User: What surface does this 92-residue minibinder cover on its target, a bacterial DUF4143 domain-containing protein?

Target: MLLELERRRAEISYVRTRQGFEVDFLARYPSGREELIQVCADVTSPETMERELRSLIEAGRQHPQAHKLLLTLTRDGLPRQVPAAISAQPAYVWLLCPPEHF

Starting binder: SSRRERKERRMRELFSDEVAAAIVRVFRRRGKGREERLFRRLRDEPTVEAVAELLRAARELERSARGRNGIKGFLILAYVEQAARILFSDDQ

Computed backbone of the complex, before any changes:
Amino acid sequence: MLLELERRRAEISYVRTRQGFEVDFLARYPSGREELIQVCADVTSPETMERELRSLIEAGRQHPQAHKLLLTLTRDGLPRQVPAAISAQPAYVWLLCPPEHF
Amino acid sequence: SSRRERKERRMRELFSDEVAAAIVRVFRRRGKGREERLFRRLRDEPTVEAVAELLRAARELERSARGRNGIKGFLILAYVEQAARILFSDDQ
């Protein structure tokens, strides 16, 4: 049971392109659901947030079935507006409740 | 004094109760009692030595685990790296 649950957890890979697009993870869940996960730690620069969101969008073009998830370190770091195709939440929420069945 | 107080405020904002509980839970579930105690001290008394040890532990967690446990290590690494940036920031 425990080994089977660990095998059924997400298959995880890093997404990087030659042009410097980096998304921290591509997770594939046992349900077949895919999720691109981008962690944005620096909330002091709007340019940094814009670059992180753009990288996530560009990686999504290579993985059109993947849901796009932005994680910030704090709740106050969440952008007020994100593209409609991107979900955003604090990273600690992910630590407490990682997706198991999505 | 203002500089020290700003750093302490930024550390408390980074390591809110919710964040701290999540990180402590990961260390506790992985049997990392020493690292859990270091992290608790980091919130109250940040030191370079504590940050260095926690960075090493987070990297080990990321490298030694597959799937979600590796992502948890990466997220903790991101938090501790941000703490390091706060401690070494120069506001002048």

Advisor: It covers a largely hydrophobic patch, formed by the target's strand residues Ile12, Phe25, Val39 and Leu71, loop residue Leu73, and a helix bearing Ala91, Tyr92, Trp94, Leu95 and Leu96. The binder meets it mainly with helix 5, helped by helices 1 and 2. All structures here are computed, so every binding effect is a prediction rather than a measurement.

User: Would you expect Q82I to loosen the starting binder's hold?

Advisor: Yes, the predicted hold loosens greatly. Gln82, on binder helix 5, rests against target Leu73, but with isoleucine no reliable pose emerges. A side chain that branches next to the backbone may fit poorly here. The starting design remains the running best.

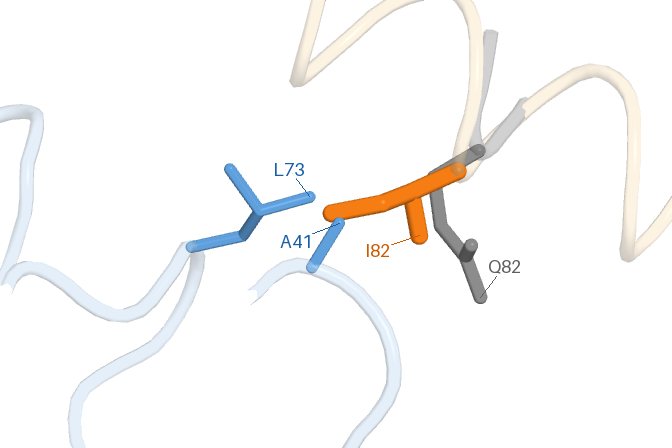
Q82I overlaid on the earlier pose, with the old side chain gray, the new one orange, and target Ala41 and Leu73 blue. These views use one predicted model apiece and draw its polar contacts as dashes; only those that persist from model to model count as bonds in the text.

User: Is L75K deleterious to binding?

Advisor: Yes, it is predicted to be severely deleterious. Leu75 of binder helix 5 nestles among target Val39, Leu71, Ala91, Trp94 and Leu95. The lysine candidate has no convincing placement, probably because burying a charge among those nonpolar groups is costly.

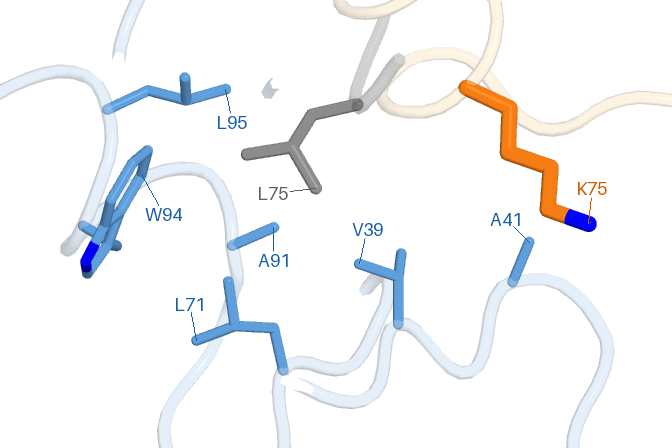
L75K amid target Val39, Leu71, Ala91, Trp94 and Leu95.

User: Is binding impaired by V19A/L75I?

Advisor: Not at all; predicted binding is enhanced. On binder helix 2, Ala19 keeps valine's contact with target Tyr92. Ile75 retains target Ala91, Trp94 and Leu95 but loses Val39 and Leu71, while binder Arg68 leaves target Glu100. These losses don't explain the gain, and neither substitution can be credited alone. Both are carried forward as the running best.

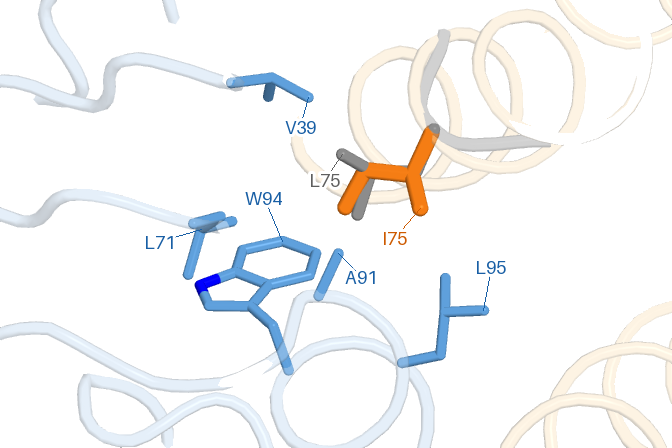
L75I with target Val39, Leu71, Ala91, Trp94 and Leu95.

User: What does K72A/Y79F do to affinity?

Advisor: It reduces predicted affinity, so the pair is dropped. On helix 5, Lys72 lies against target Trp94 and Leu95, which alanine hardly reaches. Phe79 still meets target Leu73 but lacks tyrosine's hydrogen bonds to the backbone of Leu73 and Tyr92. Either loss could be responsible, despite a new hydrogen bond from binder Arg68 to the target's Trp94 backbone.

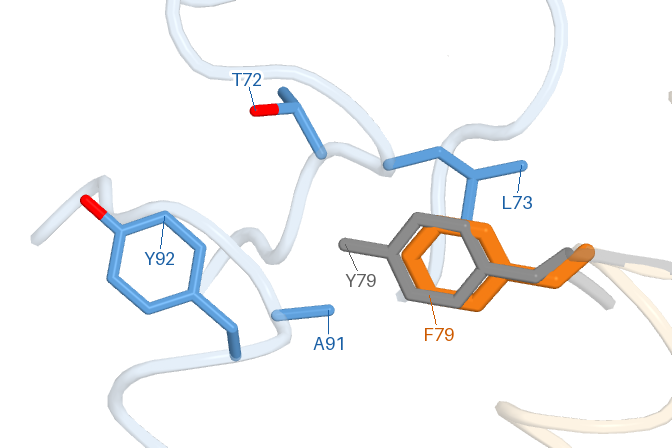
Y79F beside target Thr72, Leu73, Ala91 and Tyr92.

User: Does the R25L candidate bind more tightly than the running best?

Advisor: No, modelled binding is essentially unchanged. Either residue at this helix 2 position only grazes target Leu96. Binder Arg66 also moves away from the like-charged target Arg9, without evident benefit. The running best stands.

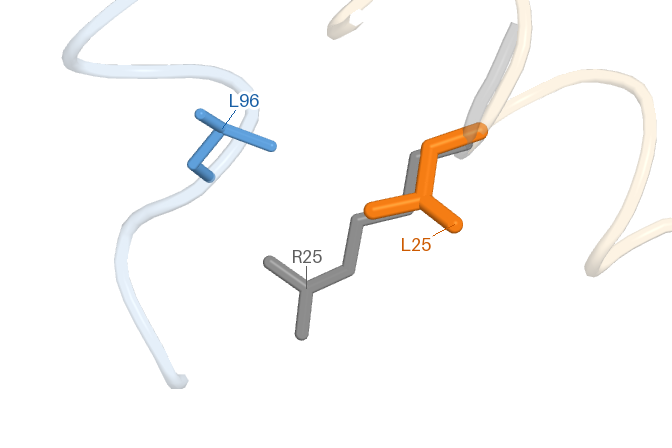
R25L near target Leu96.

User: Would E49G/A50S bind better or worse than the running best?

Advisor: Neither; the prediction is about the same, and the pair is not kept. These helix 4 positions make no lasting target contact before or after, which probably explains their tolerance.

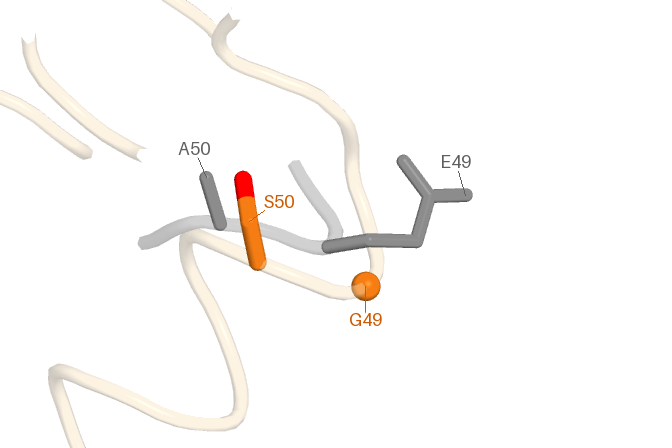
E49G/A50S, with no target residue near enough to draw.

User: Would you expect Y79F/F88R to loosen the hold?

Advisor: Yes, the computed hold is far looser. Phe79 again keeps target Leu73 while giving up the backbone hydrogen bonds. Binder position 88, also on helix 5, has no stable target contact as either residue. The missing hydroxyl is a suspect, although Arg88 could affect the binder's own fold.

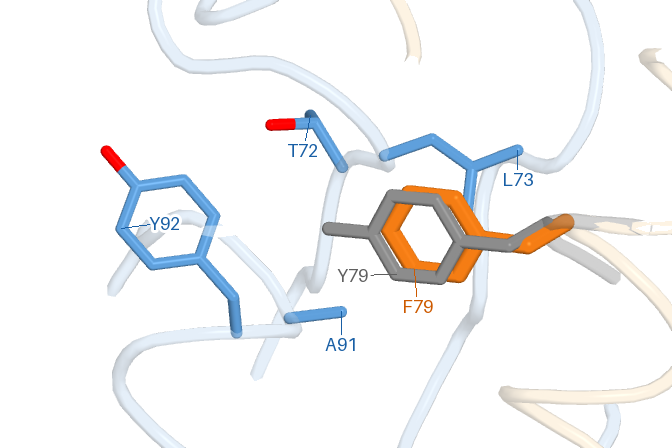
Y79F facing target Thr72, Leu73, Ala91 and Tyr92.

User: Is R68E/Q82M deleterious?

Advisor: No, it is predicted to be neutral, leaving the running best in place. Glu68 on helix 5 contacts target Trp94 as arginine does, despite the reversed charge. Met82 keeps target Leu73 and adds Ala41. Methionine is long and flexible like glutamine, which may be why it fits where isoleucine does not.

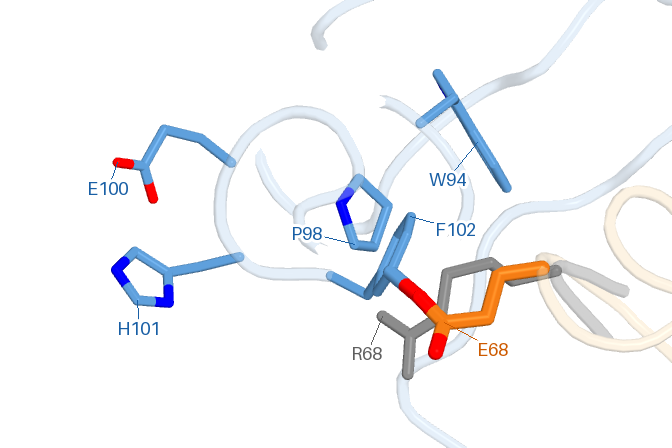
R68E near target Trp94, Pro98 and Glu100.

User: Is binding impaired by A19M/I75Q?

Advisor: Yes, predicted binding is badly impaired. Binder Ala19 touches target Tyr92, and Ile75 meets target Ala91, Trp94 and Leu95, but this candidate cannot be placed with confidence. A polar amide in that hydrophobic site would echo L75K, though methionine might also crowd Tyr92.

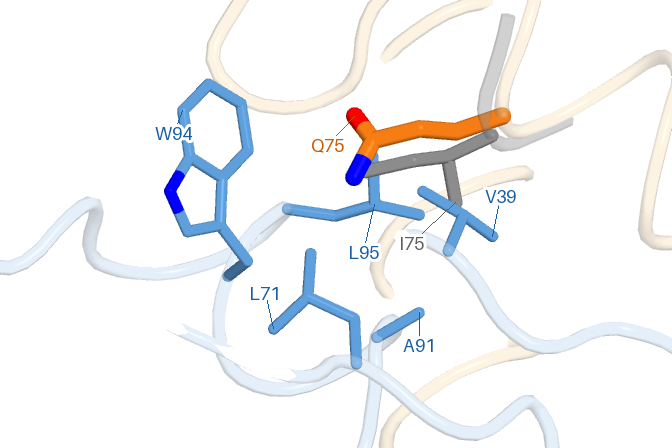
I75Q overlaid on the earlier pose, among target Val39, Leu71, Ala91, Trp94 and Leu95.

User: What does E18N/A22W do to affinity?

Advisor: It sharply reduces expected affinity. On helix 2, Glu18 leans on target Tyr92, and Ala22 tucks against target Tyr92, Leu95 and Leu96. No dependable pose survives the change. Tryptophan may be too large for alanine's space, but its effect can't be separated from asparagine's.

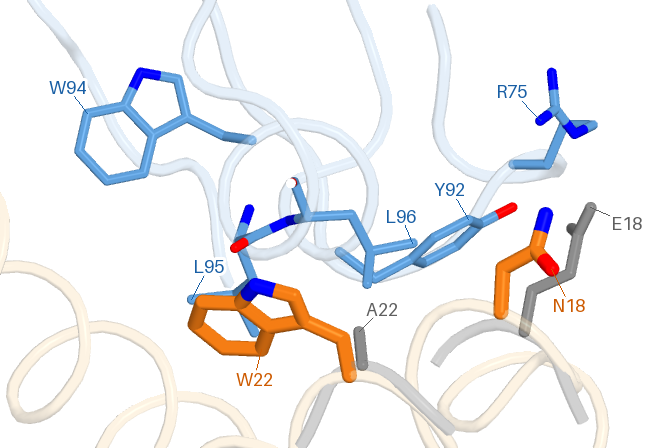
E18N/A22W overlaid on the earlier pose, near target Arg75, Tyr92, Leu95 and Leu96.

User: Does L14A/A19G bind more tightly than the running best?

Advisor: No; predicted binding is much weaker. Leu14 on helix 1 presses against target Leu73, whereas alanine merely brushes Thr74. Binder Gly19 scarcely reaches target Tyr92. Both substitutions strip away nonpolar contact, and glycine may also destabilize its helix.

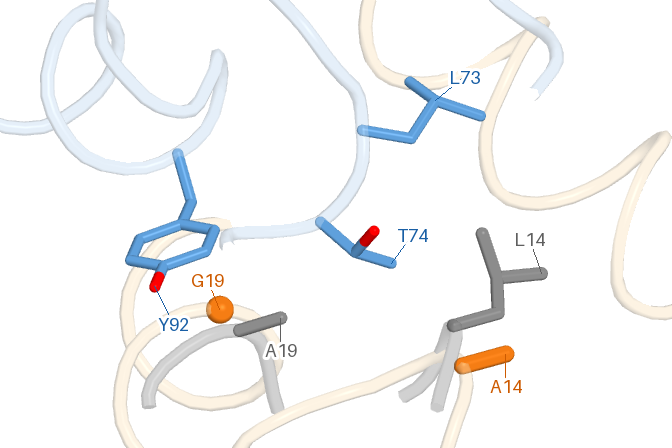
L14A/A19G with target Leu73, Thr74 and Tyr92.

User: Would R68Y/F74R bind better or worse?

Advisor: Neither; it is modelled as about the same. Binder Tyr68 keeps target Trp94 and adds Ala10, Tyr29 and Pro99, hydrogen bonding to the proline's backbone. On helix 5, Phe74 contacts target Asp24, Phe25 and Val39; arginine keeps the latter two and forms a salt bridge with Asp24. Binder Ile75 also reaches target Leu71. The cost of removing water from polar groups may offset these additions, and the running best stays.

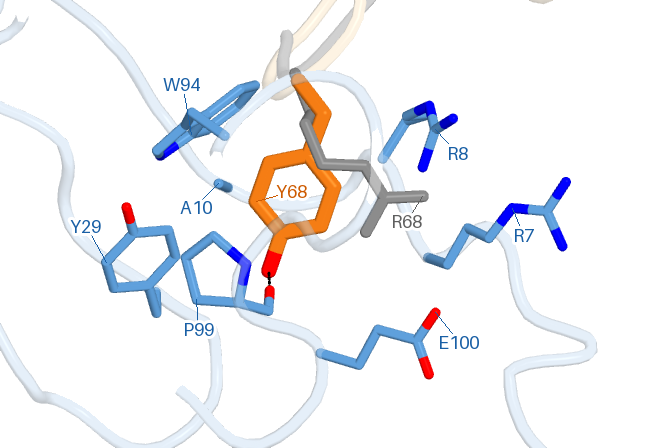
R68Y among target Ala10, Tyr29, Trp94 and Pro99.

User: Would you expect G67D/Y79F to loosen the hold?

Advisor: Yes, the predicted hold loosens drastically, with no trustworthy pose. In the running best, the binder's loop residue Gly67 makes a backbone hydrogen bond to target Glu11. Aspartate could strain that loop or repel the glutamate, while Phe79 again lacks the hydroxyl that bonds to the target backbone.

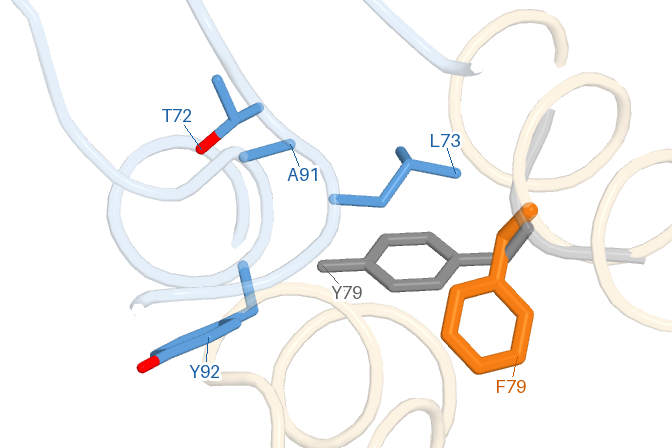
Y79F overlaid on the earlier pose, beside target Thr72, Leu73, Ala91 and Tyr92.

User: Is E18T deleterious?

Advisor: Yes, strongly so in the prediction. Binder Glu18 lies along target Tyr92, and the threonine candidate finds no clear binding arrangement. Short, branched threonine may fail to reach the ring, or may suit helix 2 less well.

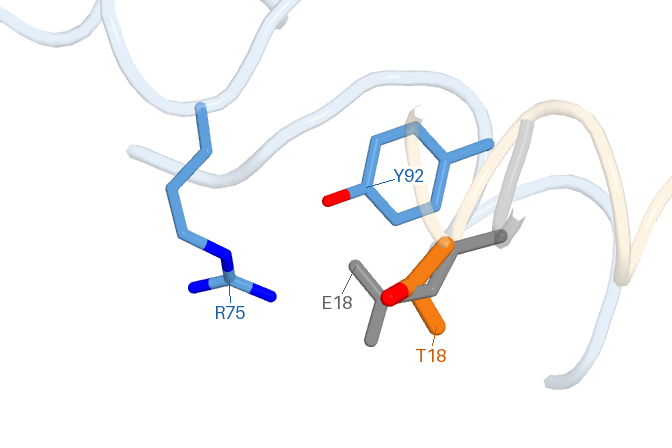
E18T overlaid on the earlier pose, near target Arg75 and Tyr92.

User: Is binding impaired by I71V/F74D?

Advisor: Yes, computed binding is heavily impaired, and the pose becomes uncertain. Ile71 on helix 5 fits against target Ile12, Phe25 and Trp94, and valine would fill less of that space. Aspartate replaces the binder's Phe74 ring with a negative charge beside target Asp24. Lost packing and repulsion could both contribute.

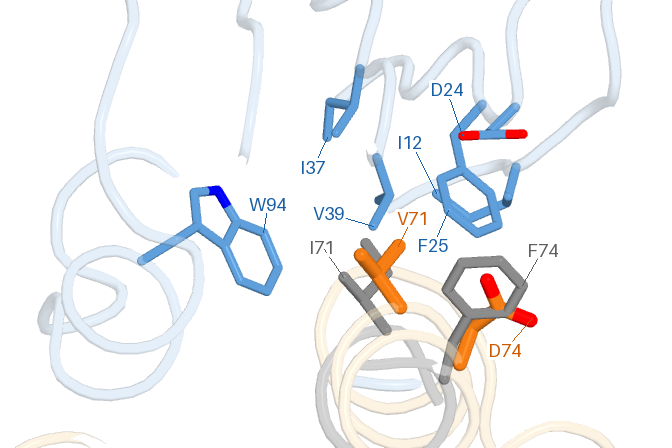
I71V/F74D with target Ile12, Asp24, Phe25, Val39 and Trp94.

User: What does F74R alone do to affinity?

Advisor: It leaves predicted affinity about the same, and is not adopted. Arginine keeps target Phe25, loses Val39 and forms a salt bridge with Asp24, while binder Ile75 gains target Leu71. The charge pairing plausibly makes up for the missing ring.

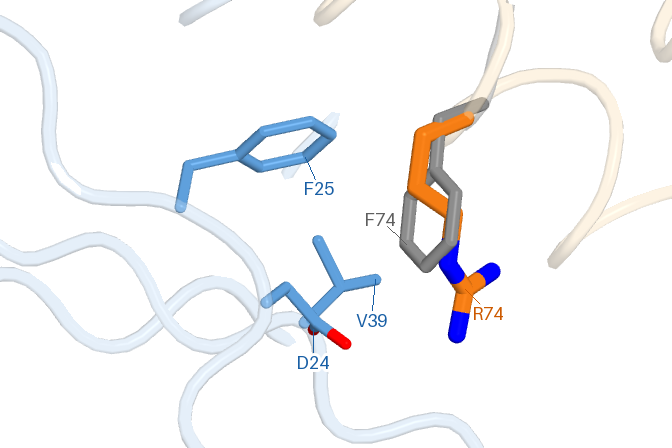
F74R beside target Asp24, Phe25 and Val39.

User: Does A22V bind more tightly than the running best?

Advisor: No; modelled binding is weaker. Valine touches target Tyr92, Leu95 and Leu96 just as alanine does, so the contacts alone don't explain it. Together with the tryptophan candidate, it suggests there is little spare room here.

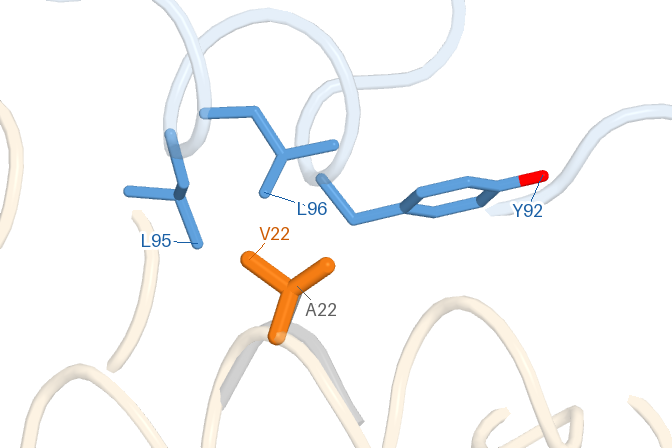
A22V against target Tyr92, Leu95 and Leu96.

User: Would Y79V bind better or worse?

Advisor: Far worse, by prediction, with no credible pose. Valine offers neither the ring that rests on target Leu73 nor the hydroxyl that bonds to the backbone of Leu73 and Tyr92. This isolates the importance of binder Tyr79, though not which feature matters more.

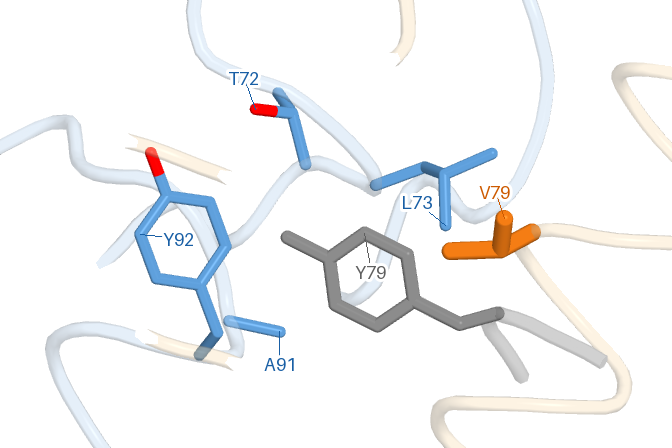
Y79V overlaid on the earlier pose, with target Thr72, Leu73, Ala91 and Tyr92.

User: Would you expect G70L to loosen the hold?

Advisor: No, it tightens the predicted hold and becomes the running best. Gly70 on helix 5 has no persistent target contact, whereas leucine reaches target Ile12. It probably covers more hydrophobic surface, and may also steady the helix.

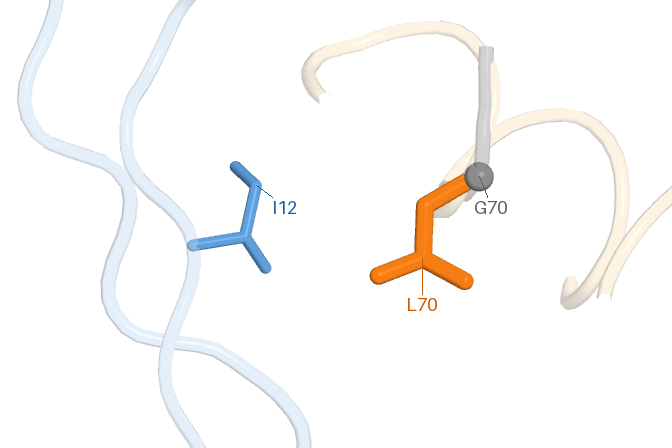
G70L beside target Ile12.

User: Which design is best overall?

Advisor: The V19A/G70L/L75I binder, which has a confidently modelled interface and is predicted to bind far better than the start.

Its sequence: SSRRERKERRMRELFSDEAAAAIVRVFRRRGKGREERLFRRLRDEPTVEAVAELLRAARELERSARGRNLIKGFIILAYVEQAARILFSDDQ

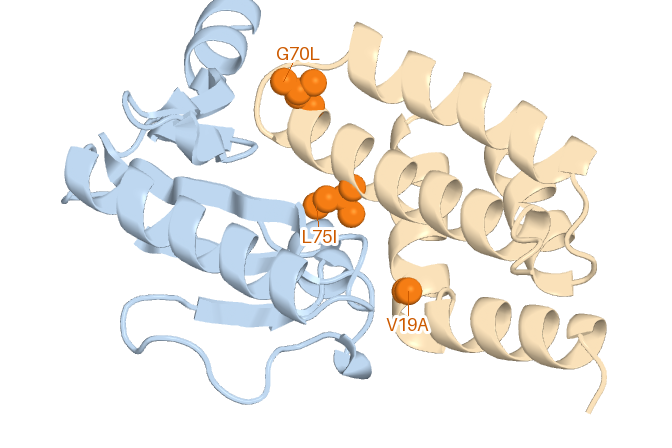
The final complex, with the target pale blue, the binder pale orange, and the V19A/G70L/L75I side chains as orange spheres.

User: What does this target want from a binder?

Advisor: The predictions favor a hydrophobic face on binder helix 5, with Leu70 and Ile71 over target Ile12 and Ile75 against the target helix. They favor tyrosine at 79, probably for both its ring and its hydroxyl, although phenylalanine appears only alongside other substitutions. Binder position 74 accepts phenylalanine or arginine, 82 suits flexible glutamine or methionine, and 72 may need lysine's reach. Position 68 appears tolerant, as do 25, 49 and 50.

Around target Tyr92, they favor binder Glu18 and a small alanine at 22, with alanine also retained at 19. Binder Leu14 covers target Leu73.

They argue against threonine at binder position 18, valine at 22 or 79, isoleucine at 82 and lysine at 75. Less certainly, because the substitutions come in pairs, they also disfavor glutamine at 75, aspartate at 67 or 74, and trimming the side chains at 14, 71 or 72.